Researcher: The surface this minibinder covers is a patch of strands, loops and helices on an AMMECR1 domain-containing protein from Gammaproteobacteria, where hydrophobic side chains lie among positively charged ones.

The target sequence is MPVSSSIELSTGDKACLLDLIWQVIDQGLTRGRLVLPQPPESEALLTPAACFVTLHKAGELRGCIGRVDASDPLWQCACENAYSAAFKDRRFAPLQDDERDALSLEISILSPLVPIDNQGEGALRSTLRPNVDGLLMDDGQRRALFLPSVWQSLPAPRDFVDALKQKGGWPQDYWRDTITLHRFTTEVISS

The 64-residue starting binder is MSDLSYEELKEAALEFMKKKGREVDFESEEEVRKFLGFDDILGSPFFIAFFKFFIDYKKKVLNR

Modeller: All the structures and binding outcomes here come from prediction, and none is measured. At the start, the binder's third helix lays P45, F46, F47, I48 and F51 across the target, covering residues that include L61, F146, V150 and A163. The loop before that helix runs past target R142, R143 and K167, while binder R22 and F35 meet target R91.

Researcher: What happens with V32L in the second helix, plus P45K and I48D in the third?

Modeller: Computed binding goes down, so the starting design stays. V32 has no stable contact, but P45 rests on target L61 and C64, and I48 on target F146 and V150. The mutant cannot be placed reliably. Putting charges at two hydrophobic contacts is a likely cause, since burying a charge costs it its surrounding water.

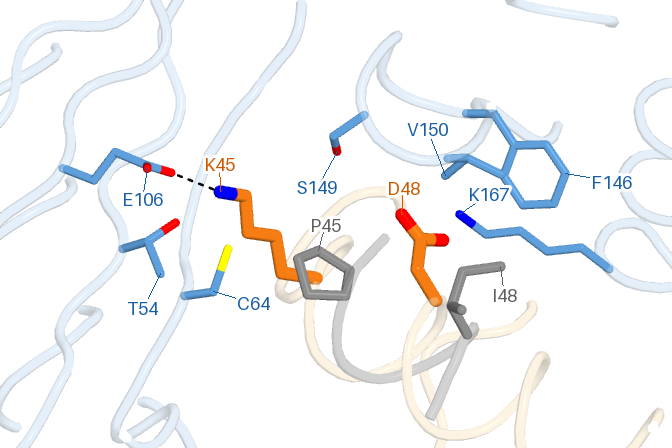
P45K and I48D near target C64, F146 and V150, with old side chains in gray, new ones in orange and target residues in blue. Only one of the repeated predictions is pictured each time, with dashes for its possible hydrogen bonds; the discussion ignores those that don't recur across predictions.

Researcher: And F38A in the loop, with F46L in the third helix?

Modeller: That pair is predicted to diminish binding sharply and is dropped. F38 lies against target K167, and F46 against target L61, R91 and F92. The new contacts are uncertain, but both edits remove flat rings that can cover the long side chains of lysine and arginine. Either could be responsible.

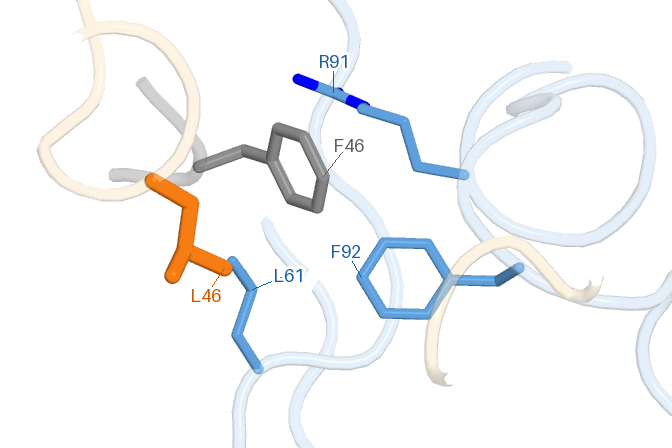
F46L, laid onto the earlier design's pose, beside target L61, R91 and F92.

Researcher: How about two loop edits, R22L and G43V?

Modeller: They are expected to reduce affinity, and neither is kept. R22 hydrogen-bonds to the backbone of target R91 and leans on target F92, while G43 grazes target F52, C64 and R91. No dependable pose emerges. Leucine's side chain cannot make that hydrogen bond, and branched valine may fit the loop poorly.

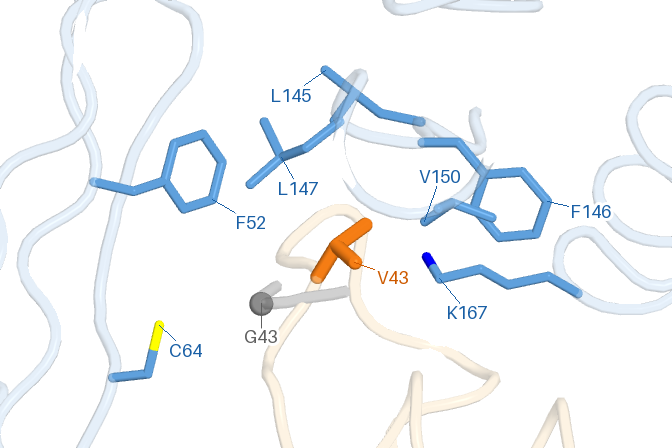
G43V with target F52, C64, L145 and F146.

Researcher: What about I41V in the loop and S44D at the start of the third helix?

Modeller: Computed binding goes up, making this the best design so far. S44 only skims the target, whereas D44 sits against target F146 and V150, hydrogen-bonds to the backbone of L147 and forms a salt bridge with K167. Those polar partners plausibly pay for placing a charge here. V41 trades isoleucine's contacts with target V68, R143 and L145 for a backbone hydrogen bond to target G66, so either edit may contribute.

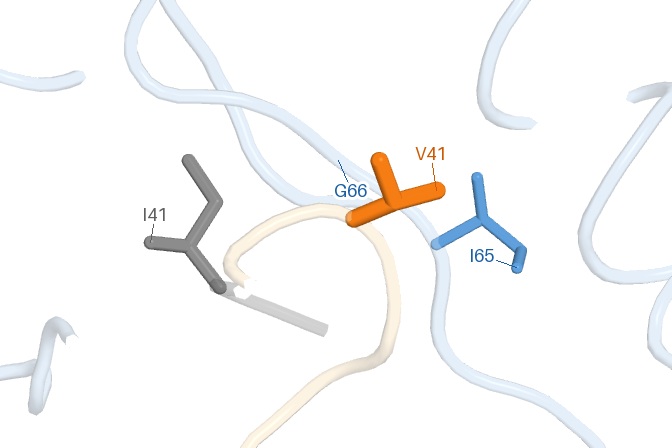
I41V near target I65 and G66, with the old binder laid onto the new pose.

Researcher: On that design, what do the loop edits S2A and L42S do alongside K52F in the third helix?

Modeller: They are predicted to boost binding, and all three carry forward. K52 hardly reaches target S153 in this design, but F52 covers both S153 and L154, giving the target leucine a hydrophobic partner. Where L42 leans on target R91, S42 meets target F52 and I65 and hydrogen-bonds to the backbone of G66. Binder position 2 stays in light contact around target P171.

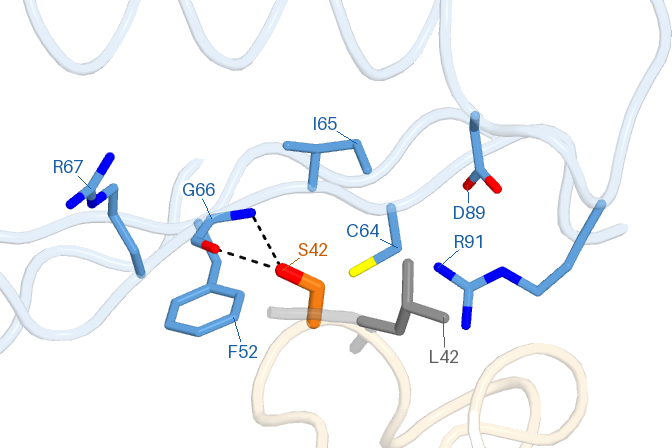
L42S among target F52, I65, G66 and R91.

Researcher: What comes of F35W in the second helix with F51A in the third?

Modeller: A large fall in computed binding, so both are discarded. F35 rests on target R91, and F51 on target A163 and Q166. The mutant's placement is unresolved. Alanine may leave its patch uncovered, or tryptophan may be too bulky beside the arginine.

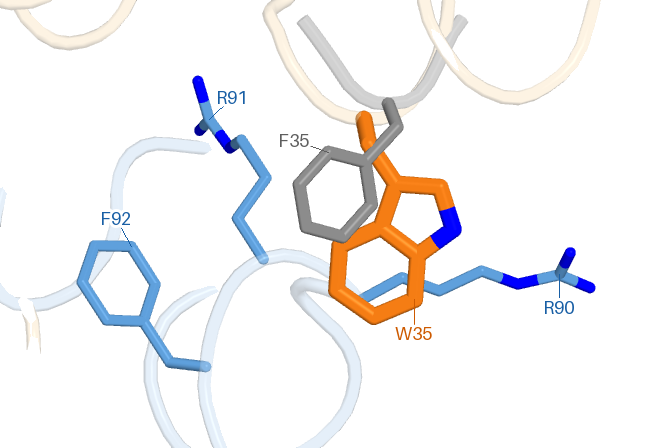
F35W beside target R90, R91 and F92.

Researcher: Suppose the edit there is F35Q, paired with R22D.

Modeller: This mutant is expected to reduce affinity greatly and is set aside. Both original residues engage target R91, R22 by bonding to its backbone and F35 by lying against it. With no trustworthy pose, I can only infer that short aspartate cannot replace arginine as a hydrogen-bond donor, and that glutamine fits less well than phenylalanine.

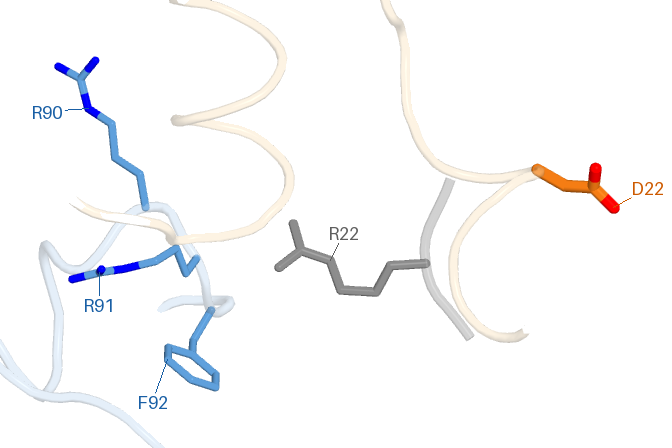
R22D, laid onto the earlier design's pose, near target R90, R91 and F92.

Researcher: What if S42L and F52K restore two starting residues?

Modeller: Computed binding drops steeply, so the binder keeps S42 and F52. L42 still touches target F52 and G66, but lacks serine's hydrogen bond and its contact with target I65. K52 finds no steady partner, giving up target S153 and L154. Binder R33 no longer sits near the like charge of target R142, but any relief is evidently too little.

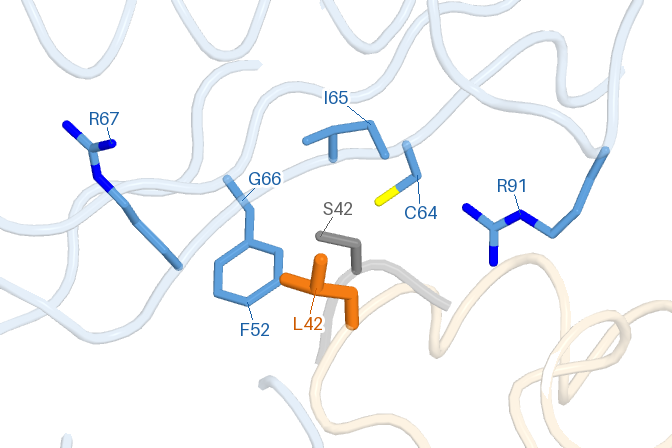
S42L among target F52, I65, G66 and R91.

Researcher: How do F38I and F51Y fare?

Modeller: They are expected to enhance affinity and join the best design so far. Y51 keeps a ring on target A163 and Q166. I38 brushes the target from Q166 to G169, where F38 by this stage only brushes K167. Elsewhere, binder D39 gains a hydrogen bond to the backbone of target R143, and binder M1 swaps packing against target Q166 for a backbone hydrogen bond. The benefit may therefore be indirect.

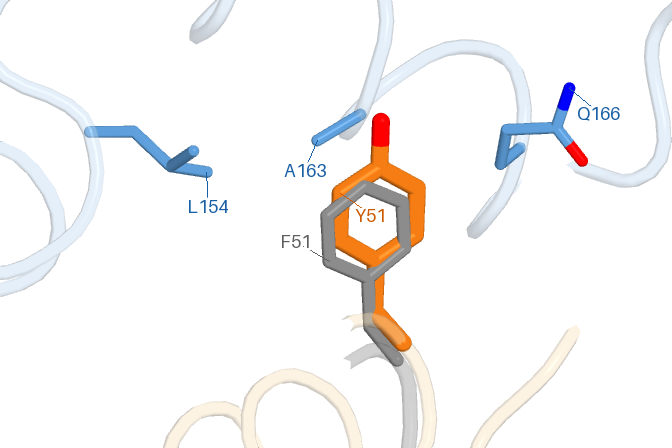
F51Y beside target L154, A163 and Q166.

Researcher: And the polar pair I38N and F52T?

Modeller: Predicted binding goes down, and the pair is rejected. N38 settles against target K167, but T52 loses the ring's hold on target S153 and L154. Binder D39 also loses its contacts with target R142, R143 and K167. Gains elsewhere, including a salt bridge from binder D40 to target R143, apparently do not compensate.

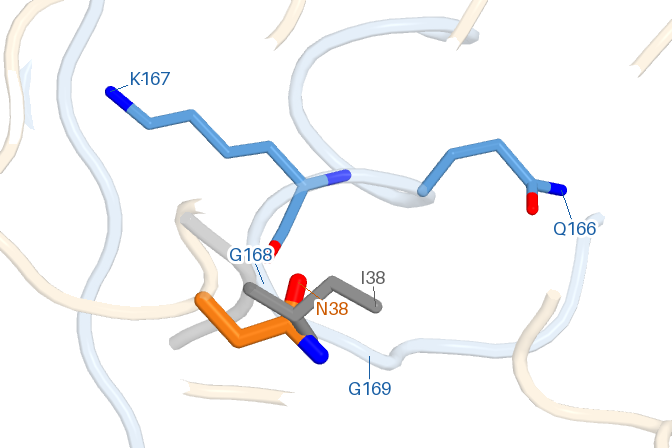
I38N near target Q166, K167, G168 and G169.

Researcher: What about I38Y and F52N at the same positions?

Modeller: They are predicted to diminish binding greatly, so neither stays. Y38 lies against target K167, while N52 makes no lasting contact. Binder A2 loses target W170, and binder D39 loses its contact with target R142 and its bond to R143. Again, a polar residue at binder position 52 leaves target L154 without its partner, which may explain part of the loss.

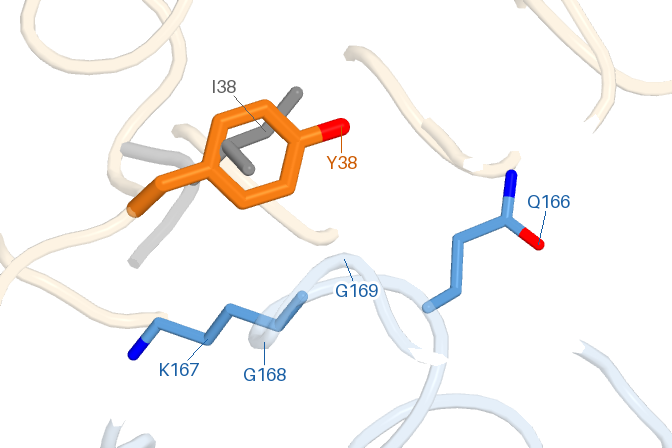
I38Y near target Q166, K167, G168 and G169.

Researcher: What follows from R33V in the second helix, with F47I and I48M in the third?

Modeller: Expected affinity falls a long way, and the edits are dropped. R33V removes a positive charge near target R142, which looks helpful in principle. However, F47 fits against target F146, Q166 and K167, and I48 against target F146 and V150. The mutant has no reliable placement, but I suspect this patch needs particular shapes as well as hydrophobicity.

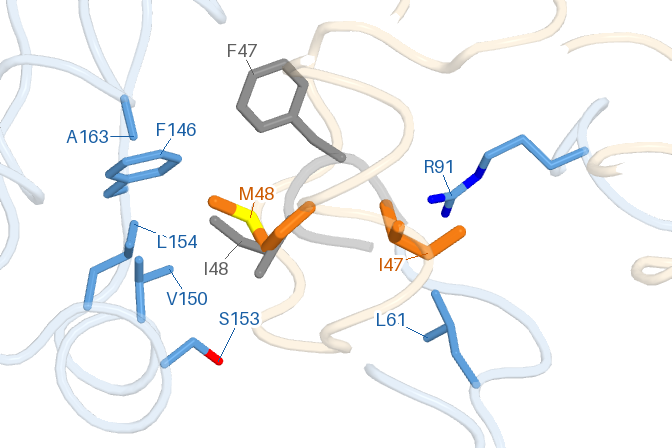
F47I and I48M with target F146, V150, L154 and A163.

Researcher: Back in the loop, what do D39S and G43D do?

Modeller: Computed binding goes far down, leaving the best design so far unchanged. D43 forms a salt bridge with target R91, which glycine only grazes. But S39 merely skims target K167, whereas D39 touches target R142 and bonds to the backbones of R143 and K167. Binder D40 and S42 also lose hydrogen bonds to target R143, G66 and K167. The new salt bridge seems a poor exchange for that network.

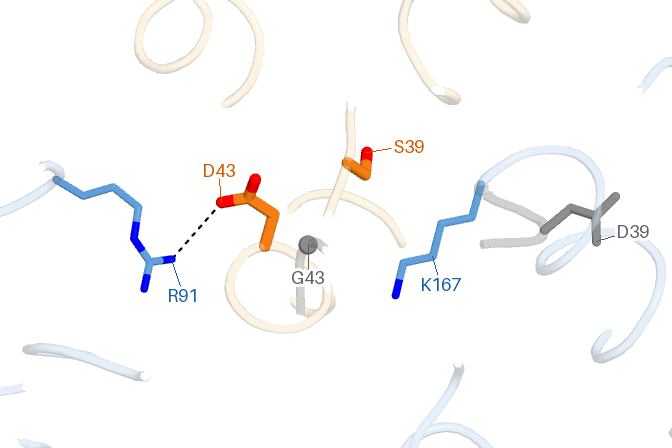
D39S and G43D near target R91 and K167, with the old binder laid onto the new pose.

Researcher: And V41I together with F52K?

Modeller: This is expected to reduce affinity and is not kept. I41 retains valine's contacts with target V68, R143 and L145, exchanging target F52 for R67. Its binder neighbours lose hydrogen bonds, D39 and D40 to target R143 and S42 to target G66, perhaps because the larger side chain shifts the loop. K52 only grazes target S153 and misses L154, so the cost could lie there too.

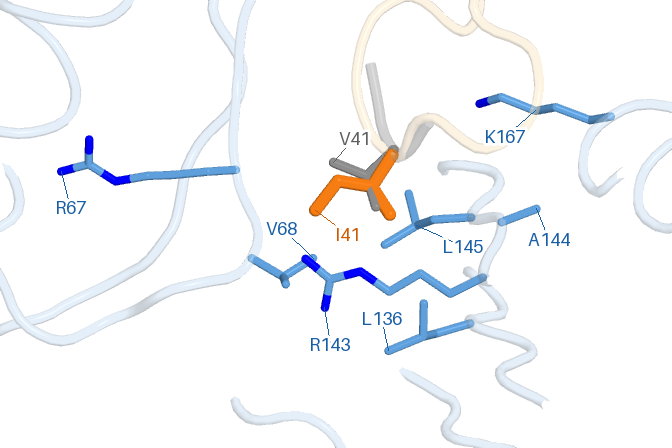
V41I among target R67, V68, R143 and L145.

Researcher: What happens with D39G and G43P?

Modeller: These are predicted to boost binding, and both are adopted. G39 gives up aspartate's contact with target R142 but bonds backbone to backbone with target R143 and K167. P43 rests on target C64, which glycine hardly reaches, and binder D40 gains a salt bridge to target R143. Glycine may allow the backbone geometry for those bonds, while proline may stiffen the approach to the helix. The gain comes despite binder V41 losing target F52 and binder S42 losing its bond to target G66.

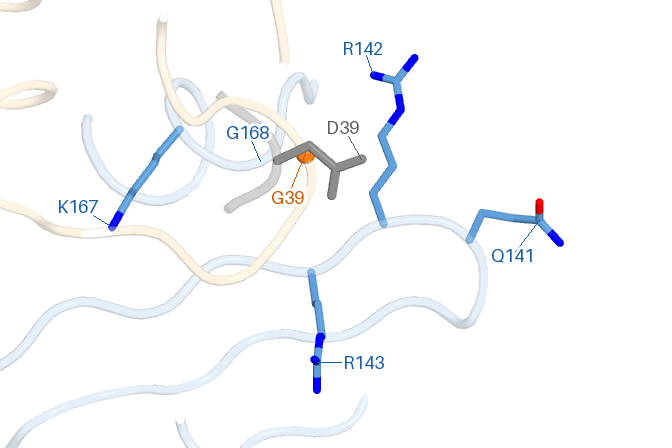
D39G beside target R142, R143 and K167.

Researcher: How about A2V, F26N and D40N, all in loops?

Modeller: Computed binding falls heavily, and none is retained. A2 nestles against target W170 and P171, F26 lightly touches target R90, and D40 holds target R143 through a backbone hydrogen bond and a salt bridge. The mutant's contacts cannot be assigned with confidence. Neutral asparagine cannot form that salt bridge, and valine may crowd alanine's site, but the effects cannot be separated.

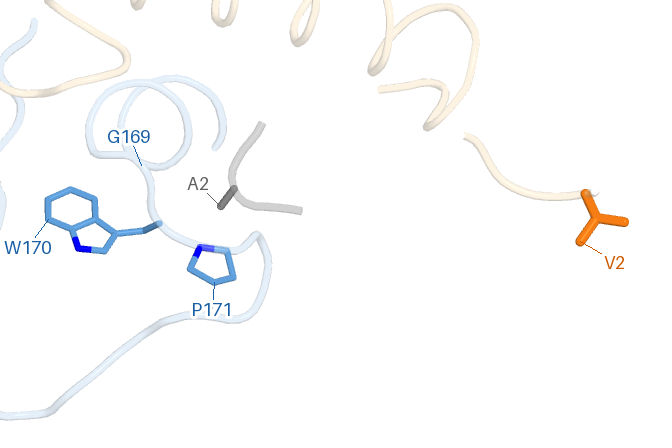
A2V, laid onto the earlier design's pose, near target G169, W170 and P171.

Researcher: Which design comes out best overall?

Modeller: The one carrying S2A, F38I, D39G, I41V, L42S, G43P, S44D, F51Y and K52F. Its predicted binding is far better than the starting design's, and its interface is modelled with confidence.

Its sequence is MADLSYEELKEAALEFMKKKGREVDFESEEEVRKFLGIGDVSPDPFFIAFYFFFIDYKKKVLNR

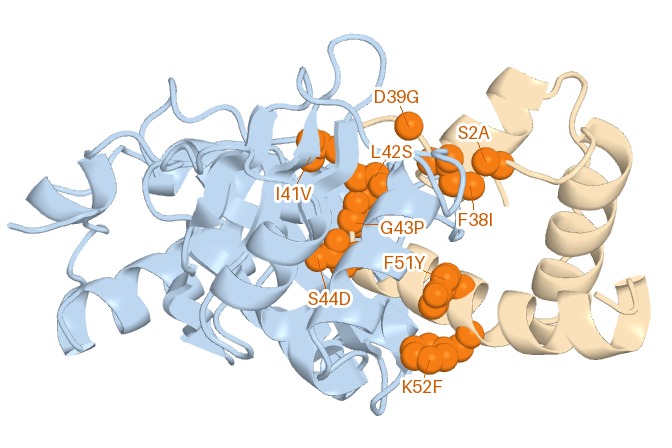
The whole final complex, with the target in pale blue, the binder in pale orange and side chains that differ from the start as orange spheres.

Researcher: So what does this target want from a binder?

Modeller: The predictions favor a helix with a closely fitted hydrophobic face: P45 on target L61 and C64, F47 and I48 around target F146, and aromatic rings at binder positions 51 and 52 over target A163 and L154. Within that face, aspartate suits position 44, where target K167 and the L147 backbone offer polar partners.

In the preceding loop, they favor compact G39, V41, S42 and P43, with backbone hydrogen bonds to target R143 and K167 and an acidic D40 beside R143. At the edges, binder R22, F35 and F46 engage target R91, binder E31 pairs with target R90, and a small A2 meets target W170 and P171.

Because the edits come in groups, each preference is an inference. With that caution, the predictions argue against charges at binder positions 45 and 48, polar residues at 52, reshaping the phenylalanines at 35, 46 and 47, and gaining a salt bridge at the expense of the loop's hydrogen bonds.